Side-chain replacements in a minibinder against a gammaproteobacterial transcriptional regulator

An aspartate on a strand near the N-terminus marked the binding site on the target, a transcriptional regulator from Gammaproteobacteria. It belonged to an acidic patch beside a helical surface of mixed nonpolar and charged residues. All structures and binding outcomes here were computed, not measured.

Target sequence: MLKVIDVDFVSDHTLELTFNDGYQGYADLSVYFKKAPFSEIKDFKRFSLTRDGSLNWDGNELTAATLRDITKGSQKSVELSFNVQEMEAVIKQASWESMMEGRPDILQAAIRSYVEQFGHGQVIAKAGIKSRTSAYRSLKPETTPNFGTLVQLGHAVIELAKDRTVANKEPRI

Starting binder sequence: MSDAERLASFLRFLERVVRGLYGRTPAVDEFMESARRQVRYDEGSPEEIEDRLMLRLLKFMRRQ

A model of the two together, with the target as the first chain:
Amino acid sequence: MLKVIDVDFVSDHTLELTFNDGYQGYADLSVYFKKAPFSEIKDFKRFSLTRDGSLNWDGNELTAATLRDITKGSQKSVELSFNVQEMEAVIKQASWESMMEGRPDILQAAIRSYVEQFGHGQVIAKAGIKSRTSAYRSLKPETTPNFGTLVQLGHAVIELAKDRTVANKEPRI
Amino acid sequence: MSDAERLASFLRFLERVVRGLYGRTPAVDEFMESARRQVRYDEGSPEEIEDRLMLRLLKFMRRQ
Repeated sequence: MLKVIDVDFVSDHTLELTFNDGYQGYADLSVYFKKAPFSEIKDFKRFSLTRDGSLNWDGNELTAATLRDITKGSQKSVELSFNVQEMEAVIKQASWESMMEGRPDILQAAIRSYVEQFGHGQVIAKAGIKSRTSAYRSLKPETTPNFGTLVQLGHAVIELAKDRTVANKEPRI
Repeated sequence: MSDAERLASFLRFLERVVRGLYGRTPAVDEFMESARRQVRYDEGSPEEIEDRLMLRLLKFMRRQ
């Protein structure tokens, strides 16, 4: 089922939308906000994303299908250009916060997100993990991760970022 | 621990990362305000909200 999974405010009545099929683009919602019931909404920026992947303003919804029809965008391949120092900062902070809170969820979410960006197969291969099932289970939010596996995955995403660091990356502060 | 406490900890994590990397800028302030609204108003499990927040962090970092 089509769903909105990410929303950014751009300006006026324009949002940048990402859909669960990878489509991403800009939607100008001004046509909807010129008529009732949306014309009564005073703060366009106070929207929420529903569990069904629609957008809601004060009980008034635009469905993912409606939003898709007016989104001007394309299906984009993810460009895997990461600043290695920034990635290391995220993983370091996530590791520390998980330890301070006594819960793996912060570190697990950080590593899962990077693994998704590089692709599970590539990361598992780089990590040298024999069991894909063990790797997938360590990333599942509902399970307690195997720490050794989580560390192997985190190391692998850092190494993949280093492998892709070529002369074209600009320094960051 | 409650879902609210879990997500409050996640917001602190995000803030420490972006302030540590980029300082206190209007862009960082806007990112954190958007993240707080997601936690307060978006529907989903804590895990789903954390994954959306990570997507936003990674997207924000690419634009810096």

The 64-residue binder laid its first helix along the target's helices, while its third helix spanned both those helices and the strand bearing that aspartate, Asp6. A binder loop ran beside target Leu49. Each mutant was built on, and compared with, the best design so far, called the baseline.

The L55F/L58F mutant's predicted affinity rose above that of the starting design. In the third helix, Leu55 had touched target Asp6, and Phe55 also reached Ile5. Phe58 kept the leucine's contacts with target Tyr114 and Gln117 and added Phe82 and Ser113. The larger rings plausibly filled space that the leucines left open, although neither was tested alone. Both were carried forward.

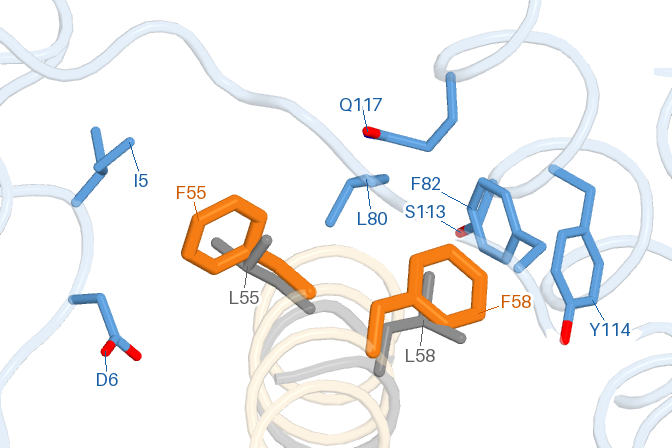
L55F and L58F with target Ile5, Asp6, Phe82 and Tyr114, showing old side chains in gray, new ones in orange and target residues in blue. Throughout, dashed lines are the polar contacts of just the one model drawn; the discussion ignores those that don't recur across predictions.

What R62S did to modelled binding was improve it. Arg62, near the end of the third helix, had only grazed target Glu79 and Ser81 in the baseline. Ser62 rested against target Leu80 and hydrogen-bonded to the Ser81 backbone, and binder Phe55 also gained contact with Leu80. A short hydroxyl side chain apparently fitted this target loop more closely, and it joined the baseline.

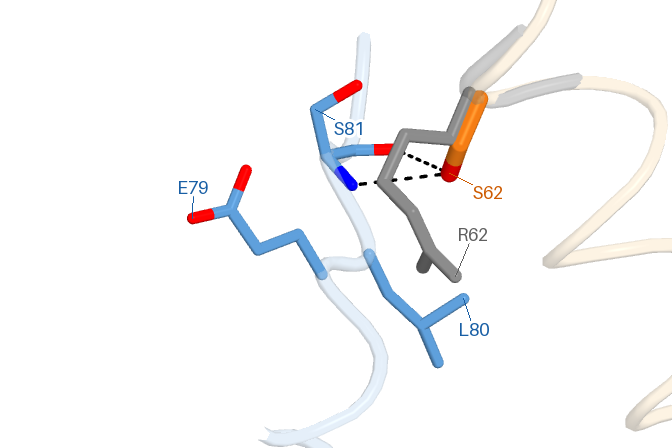
R62S beside target Glu79, Leu80 and Ser81.

For E47A, the computed verdict was inconsequential. Alanine at this early third-helix position lay against target Pro141 just as glutamate had, suggesting that the contact needed no carboxylate. The baseline kept Glu47.

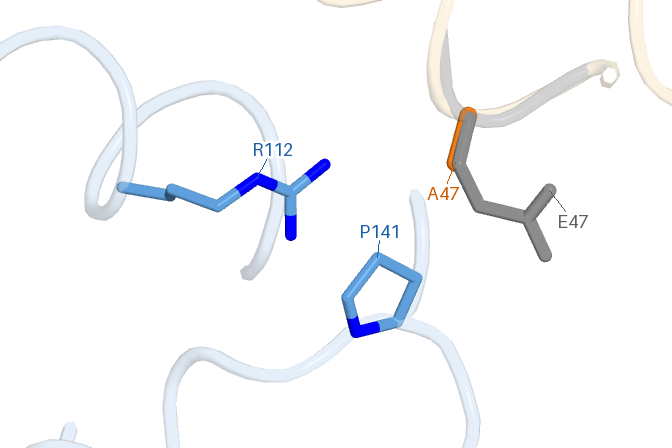
E47A with target Arg112 and Pro141.

The R37Q/D42Q mutant's predicted affinity sank below the baseline. In the second helix, Gln37 lost the arginine's faint contact with target Lys45. Binder loop residue Asp42 had hydrogen-bonded to the backbone of target Leu49, a residue that Gln42 scarcely reached, and neighbouring hydrogen bonds rearranged. A short carboxylate may suit that backbone better, but the replacements were not separated. Neither was kept.

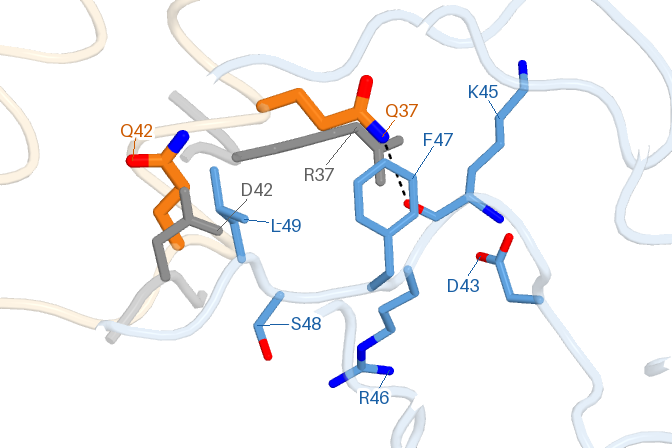
R37Q and D42Q near target Lys45, Arg46, Ser48 and Leu49.

G44S did essentially nothing to modelled binding. In the binder loop, glycine had skimmed target Arg51, and serine added only marginal contacts with Leu49 and Thr50. Binder Tyr41 exchanged target Arg46 and Ser48 for Val7 and Phe47, while binder Asp42 lost its hydrogen bond. Gains and losses may have cancelled, and Gly44 stayed.

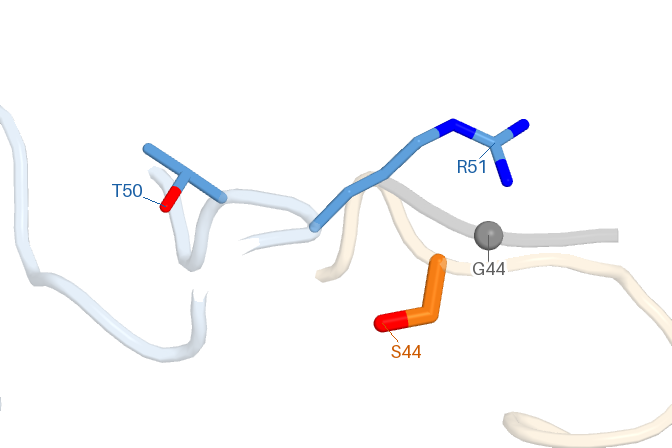
G44S beside target Thr50 and Arg51.

The combination R37K/E50I/K59E/R63V was likewise computed to be inconsequential. Binder Lys59 had formed salt bridges with target Asp6, Asp8 and Glu16, and binder Arg63 with Glu16. Glu59 instead lay against target Val78, which Val63 only brushed. Ile50 removed a negative charge near target Asp105, perhaps offsetting the lost bridges, while Lys37 remained peripheral. The baseline was unchanged.

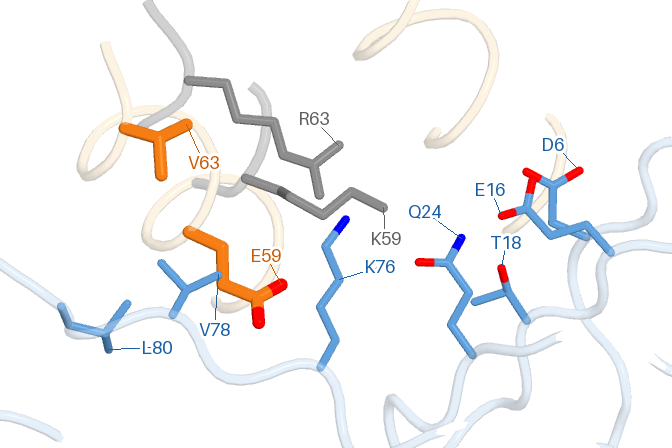
K59E and R63V with target Asp6, Glu16 and Val78.

The expected affinity of R56Q/K59R fell below the baseline. Third-helix Arg56 had paired with target Asp6 and Asp8 and hydrogen-bonded to the Val7 backbone, whereas Gln56 offered only a hydrogen bond to Asp6. Arg59 retained the bridges to both aspartates but lost target Glu16. Less positive charge against the acidic strand was a plausible cause, and the pair was discarded.

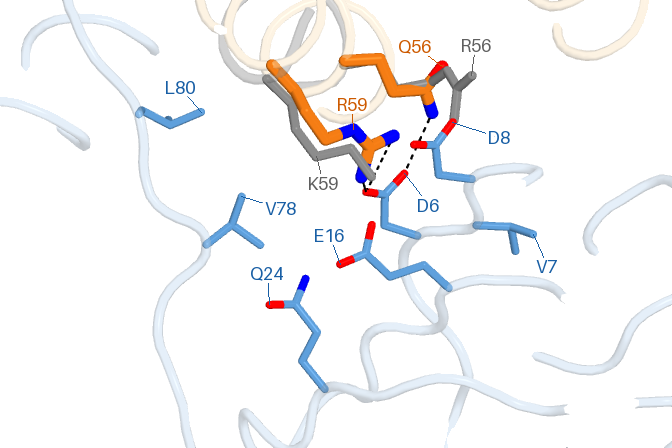
R56Q and K59R with target Asp6, Val7, Asp8 and Glu16.

The effect of M1A/F10S on predicted binding was negligible. At the binder's N-terminus, alanine preserved the methionine's contact with target Arg103. In the first helix, Phe10 had covered target Ile106 and Ala109, while Ser10 hardly reached Ile106. The contacts did not explain why this loss was tolerated. Neither replacement was adopted.

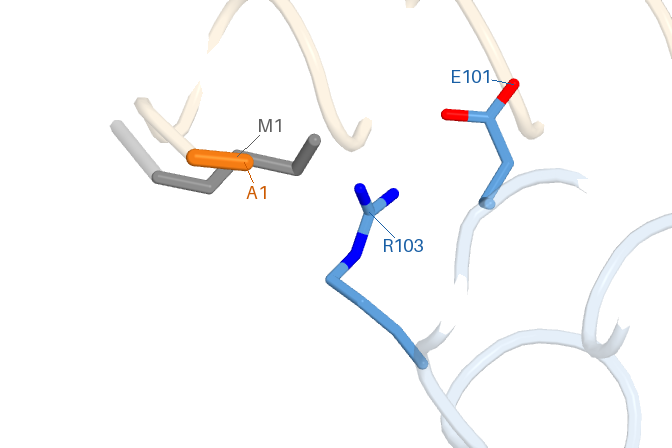
M1A near target Glu101 and Arg103.

For F13R/R37A/M61F/R63H, the computed verdict was strongly detrimental. First-helix Arg13 kept the phenylalanine's contacts with target Gln93, Glu97 and Ile106 but lost Ala94. His63 gave up the salt bridge to target Glu16, and Ala37 made no lasting contact. Phe61 met target Glu86 and Val90 as methionine had, but binder Leu57 lost Val90. A charge on a partly nonpolar surface and crowding near Val90 were both possible causes, though neither was isolated. All four were dropped.

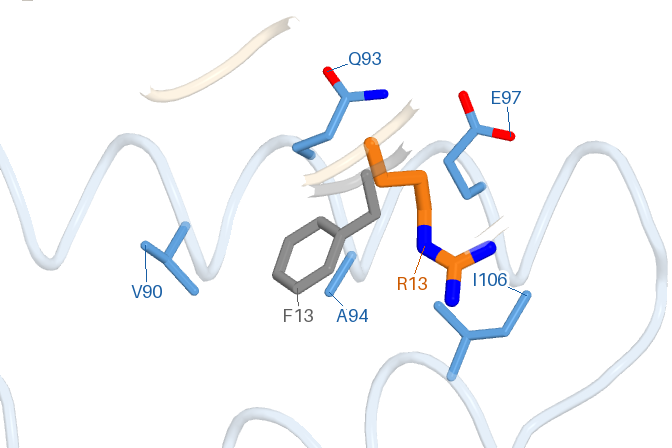
F13R with target Val90, Gln93, Ala94, Glu97 and Ile106.

The L57D/F58L mutant's predicted affinity stayed level with the baseline. Asp57 largely gave up the leucine's contact with target Val90. Leu58 held target Ser113 and Tyr114 but lost Leu80, Phe82 and Gln117. New contacts from binder Met54 to target Ala109 and binder Ser62 to target Ser81 may have compensated. The ring at 58 thus appeared dispensable, although the baseline retained Leu57 and Phe58.

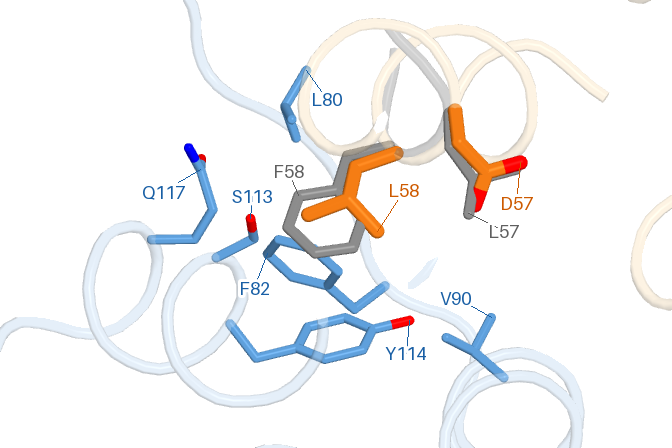
L57D and F58L with target Phe82, Val90, Ser113 and Tyr114.

What F13V/R16H did to modelled binding was next to nothing. Val13 still lay against target Gln93, Ala94 and Glu97, though no longer Ile106, so a smaller nonpolar residue seemed acceptable. His16 kept target Gln93 but lost the salt bridge to Glu97, which binder Arg12 took over from one helical turn away. The pair was not carried forward.

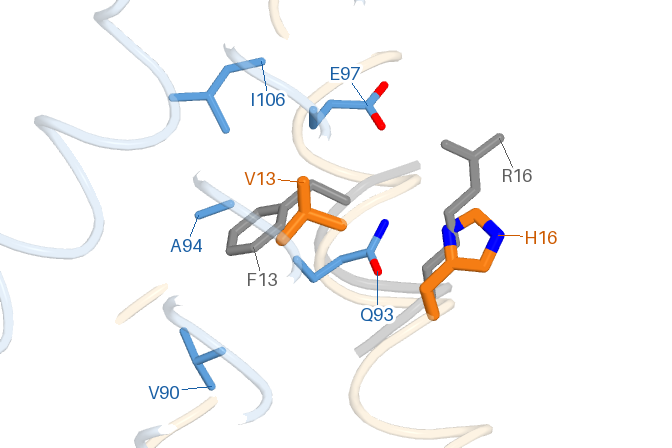
F13V and R16H with target Gln93, Ala94, Glu97 and Ile106.

R6H/R37V was computed to be detrimental. In the first helix, His6 still touched target Asp105 but lacked the arginine's salt bridge. Val37 traded a glancing contact with target Lys45 for equally faint ones with Arg46 and Phe47. The lost bridge may have outweighed any relief of repulsion from target Arg103, although R6H was not tested alone. The baseline stood.

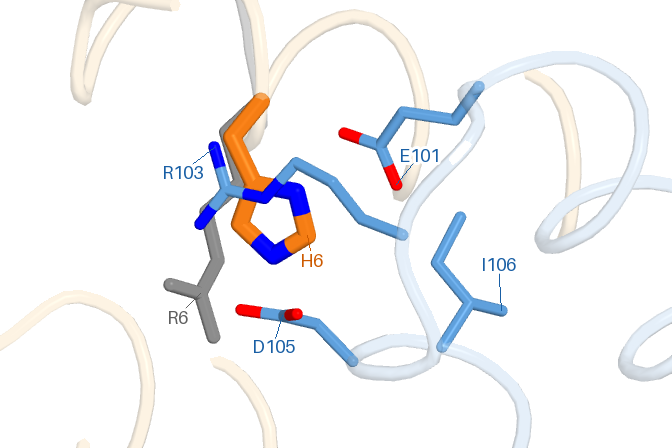
R6H near target Arg103, Asp105 and Ile106.

The predicted affinity of R37Q/S45T/E50Q/R56K climbed above the baseline. Where Arg37 had been peripheral, Gln37 hydrogen-bonded to the backbone of target Lys45 and Phe47 and leaned on Arg46. Gln50 turned a like-charge approach to target Asp105 into a hydrogen bond. Lys56 preserved the arginine's bonds to target Asp6, Val7 and Asp8, and Thr45, like serine, only grazed target Arg51. Better polar matching probably helped, but no single replacement could be credited, and Gln37 had made no such bonds alongside D42Q. All four entered the baseline.

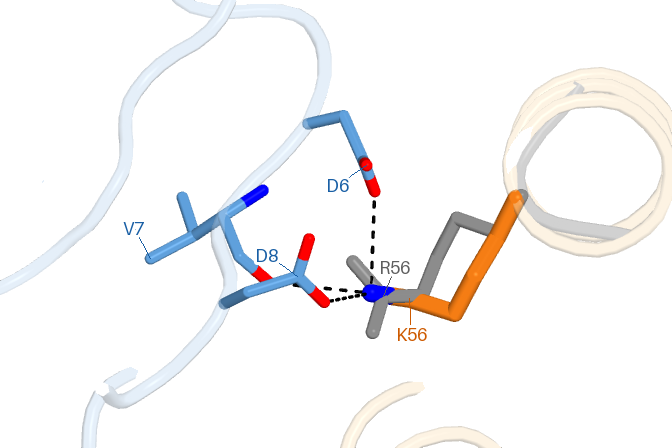
R56K with target Asp6, Val7 and Asp8.

The effect of F55W/K56I was to reduce modelled binding. Phe55 had nestled among target Ile5, Asp6, Thr18, Val78 and Leu80, whereas tryptophan reached only the last two. Ile56 lost the lysine's salt bridges and hydrogen bond, and binder Gln37 lost its bonds to the target backbone. An oversized ring, the missing charge or both could have been responsible. Neither replacement was kept.

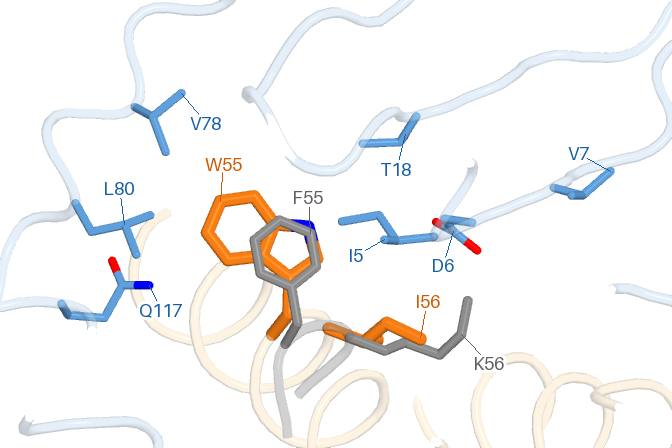
F55W and K56I with target Ile5, Asp6, Thr18, Val78 and Leu80.

For R16K/F58R, the computed verdict was neutral. Lys16 reproduced the arginine's contacts, including the salt bridge to target Glu97. Arg58 lost target Phe82 but lay along Leu80 and Tyr114 and hydrogen-bonded to Ser113 and Gln117. Its long stem and polar tip apparently substituted for the ring on this mixed surface. The baseline remained as it was.

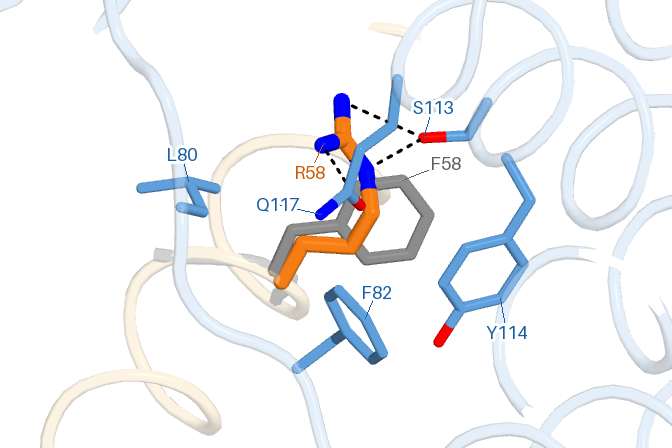
F58R with target Leu80, Phe82, Ser113, Tyr114 and Gln117.

The F10L/K59A mutant's expected affinity dropped below the baseline. Leu10 lost target Ala109 and only skimmed Ile106. Ala59 forfeited the bridges to target Asp6, Asp8 and Glu16, while binder Arg63 and Arg12 lost theirs to target Glu16 and Glu101, respectively. Earlier mutants had tolerated losing either Phe10 or Lys59, so the cost may have depended on the combination. The pair was not adopted.

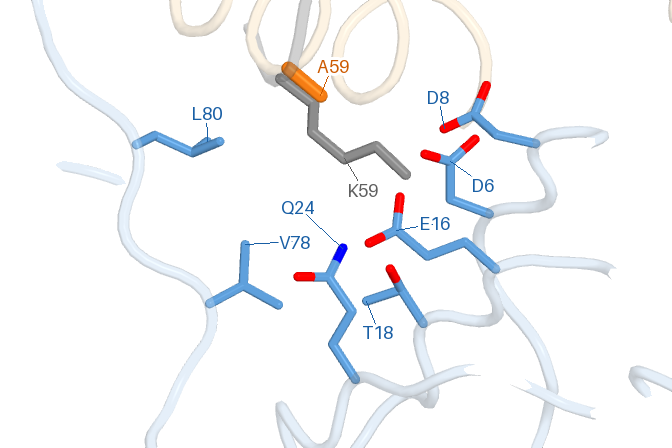
K59A with target Asp6, Asp8, Glu16 and Leu80.

The best design overall carried R37Q, S45T, E50Q, L55F, R56K, L58F and R62S. It was predicted to bind far better than the starting design, and its interface was modelled with confidence.

Final binder sequence: MSDAERLASFLRFLERVVRGLYGRTPAVDEFMESARQQVRYDEGTPEEIQDRLMFKLFKFMSRQ

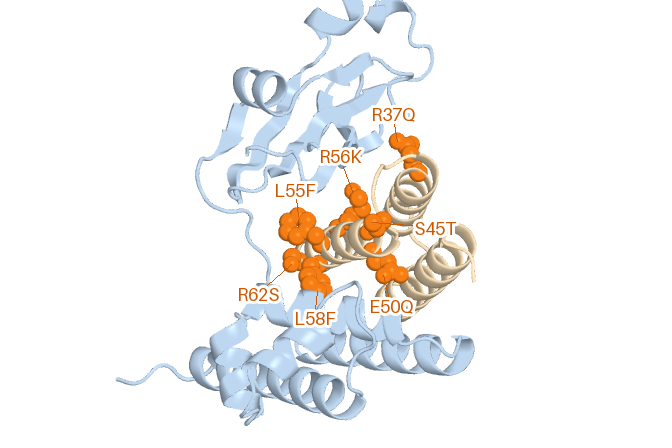
The final complex, with the target in pale blue, the binder in pale orange and side chains that differ from the start as orange spheres.

Taken together, the predictions favored a third helix that combined close packing with positive charge toward the target's acidic strand. That meant phenylalanine at binder position 55, lysine or arginine at 56, and a small serine at 62 against the target loop. Lys59 and Arg63 added salt bridges whose value seemed to depend on context, and position 58 accepted phenylalanine, leucine or arginine. Near target Asp105, the favored design paired binder Arg6 with a neutral Gln50. It also placed a nonpolar residue at 13 against the target's helices and used Gln37 and Asp42 to hydrogen-bond to the target backbone.

The predictions disfavored mutants that removed the charge at binder position 6 or 56, put tryptophan at 55 or glutamine at 42, or shrank 10 and 59 together. The largest predicted loss came with the mutant that included arginine at 13 and phenylalanine at 61. Each of these cautions rested on replacements made in combination.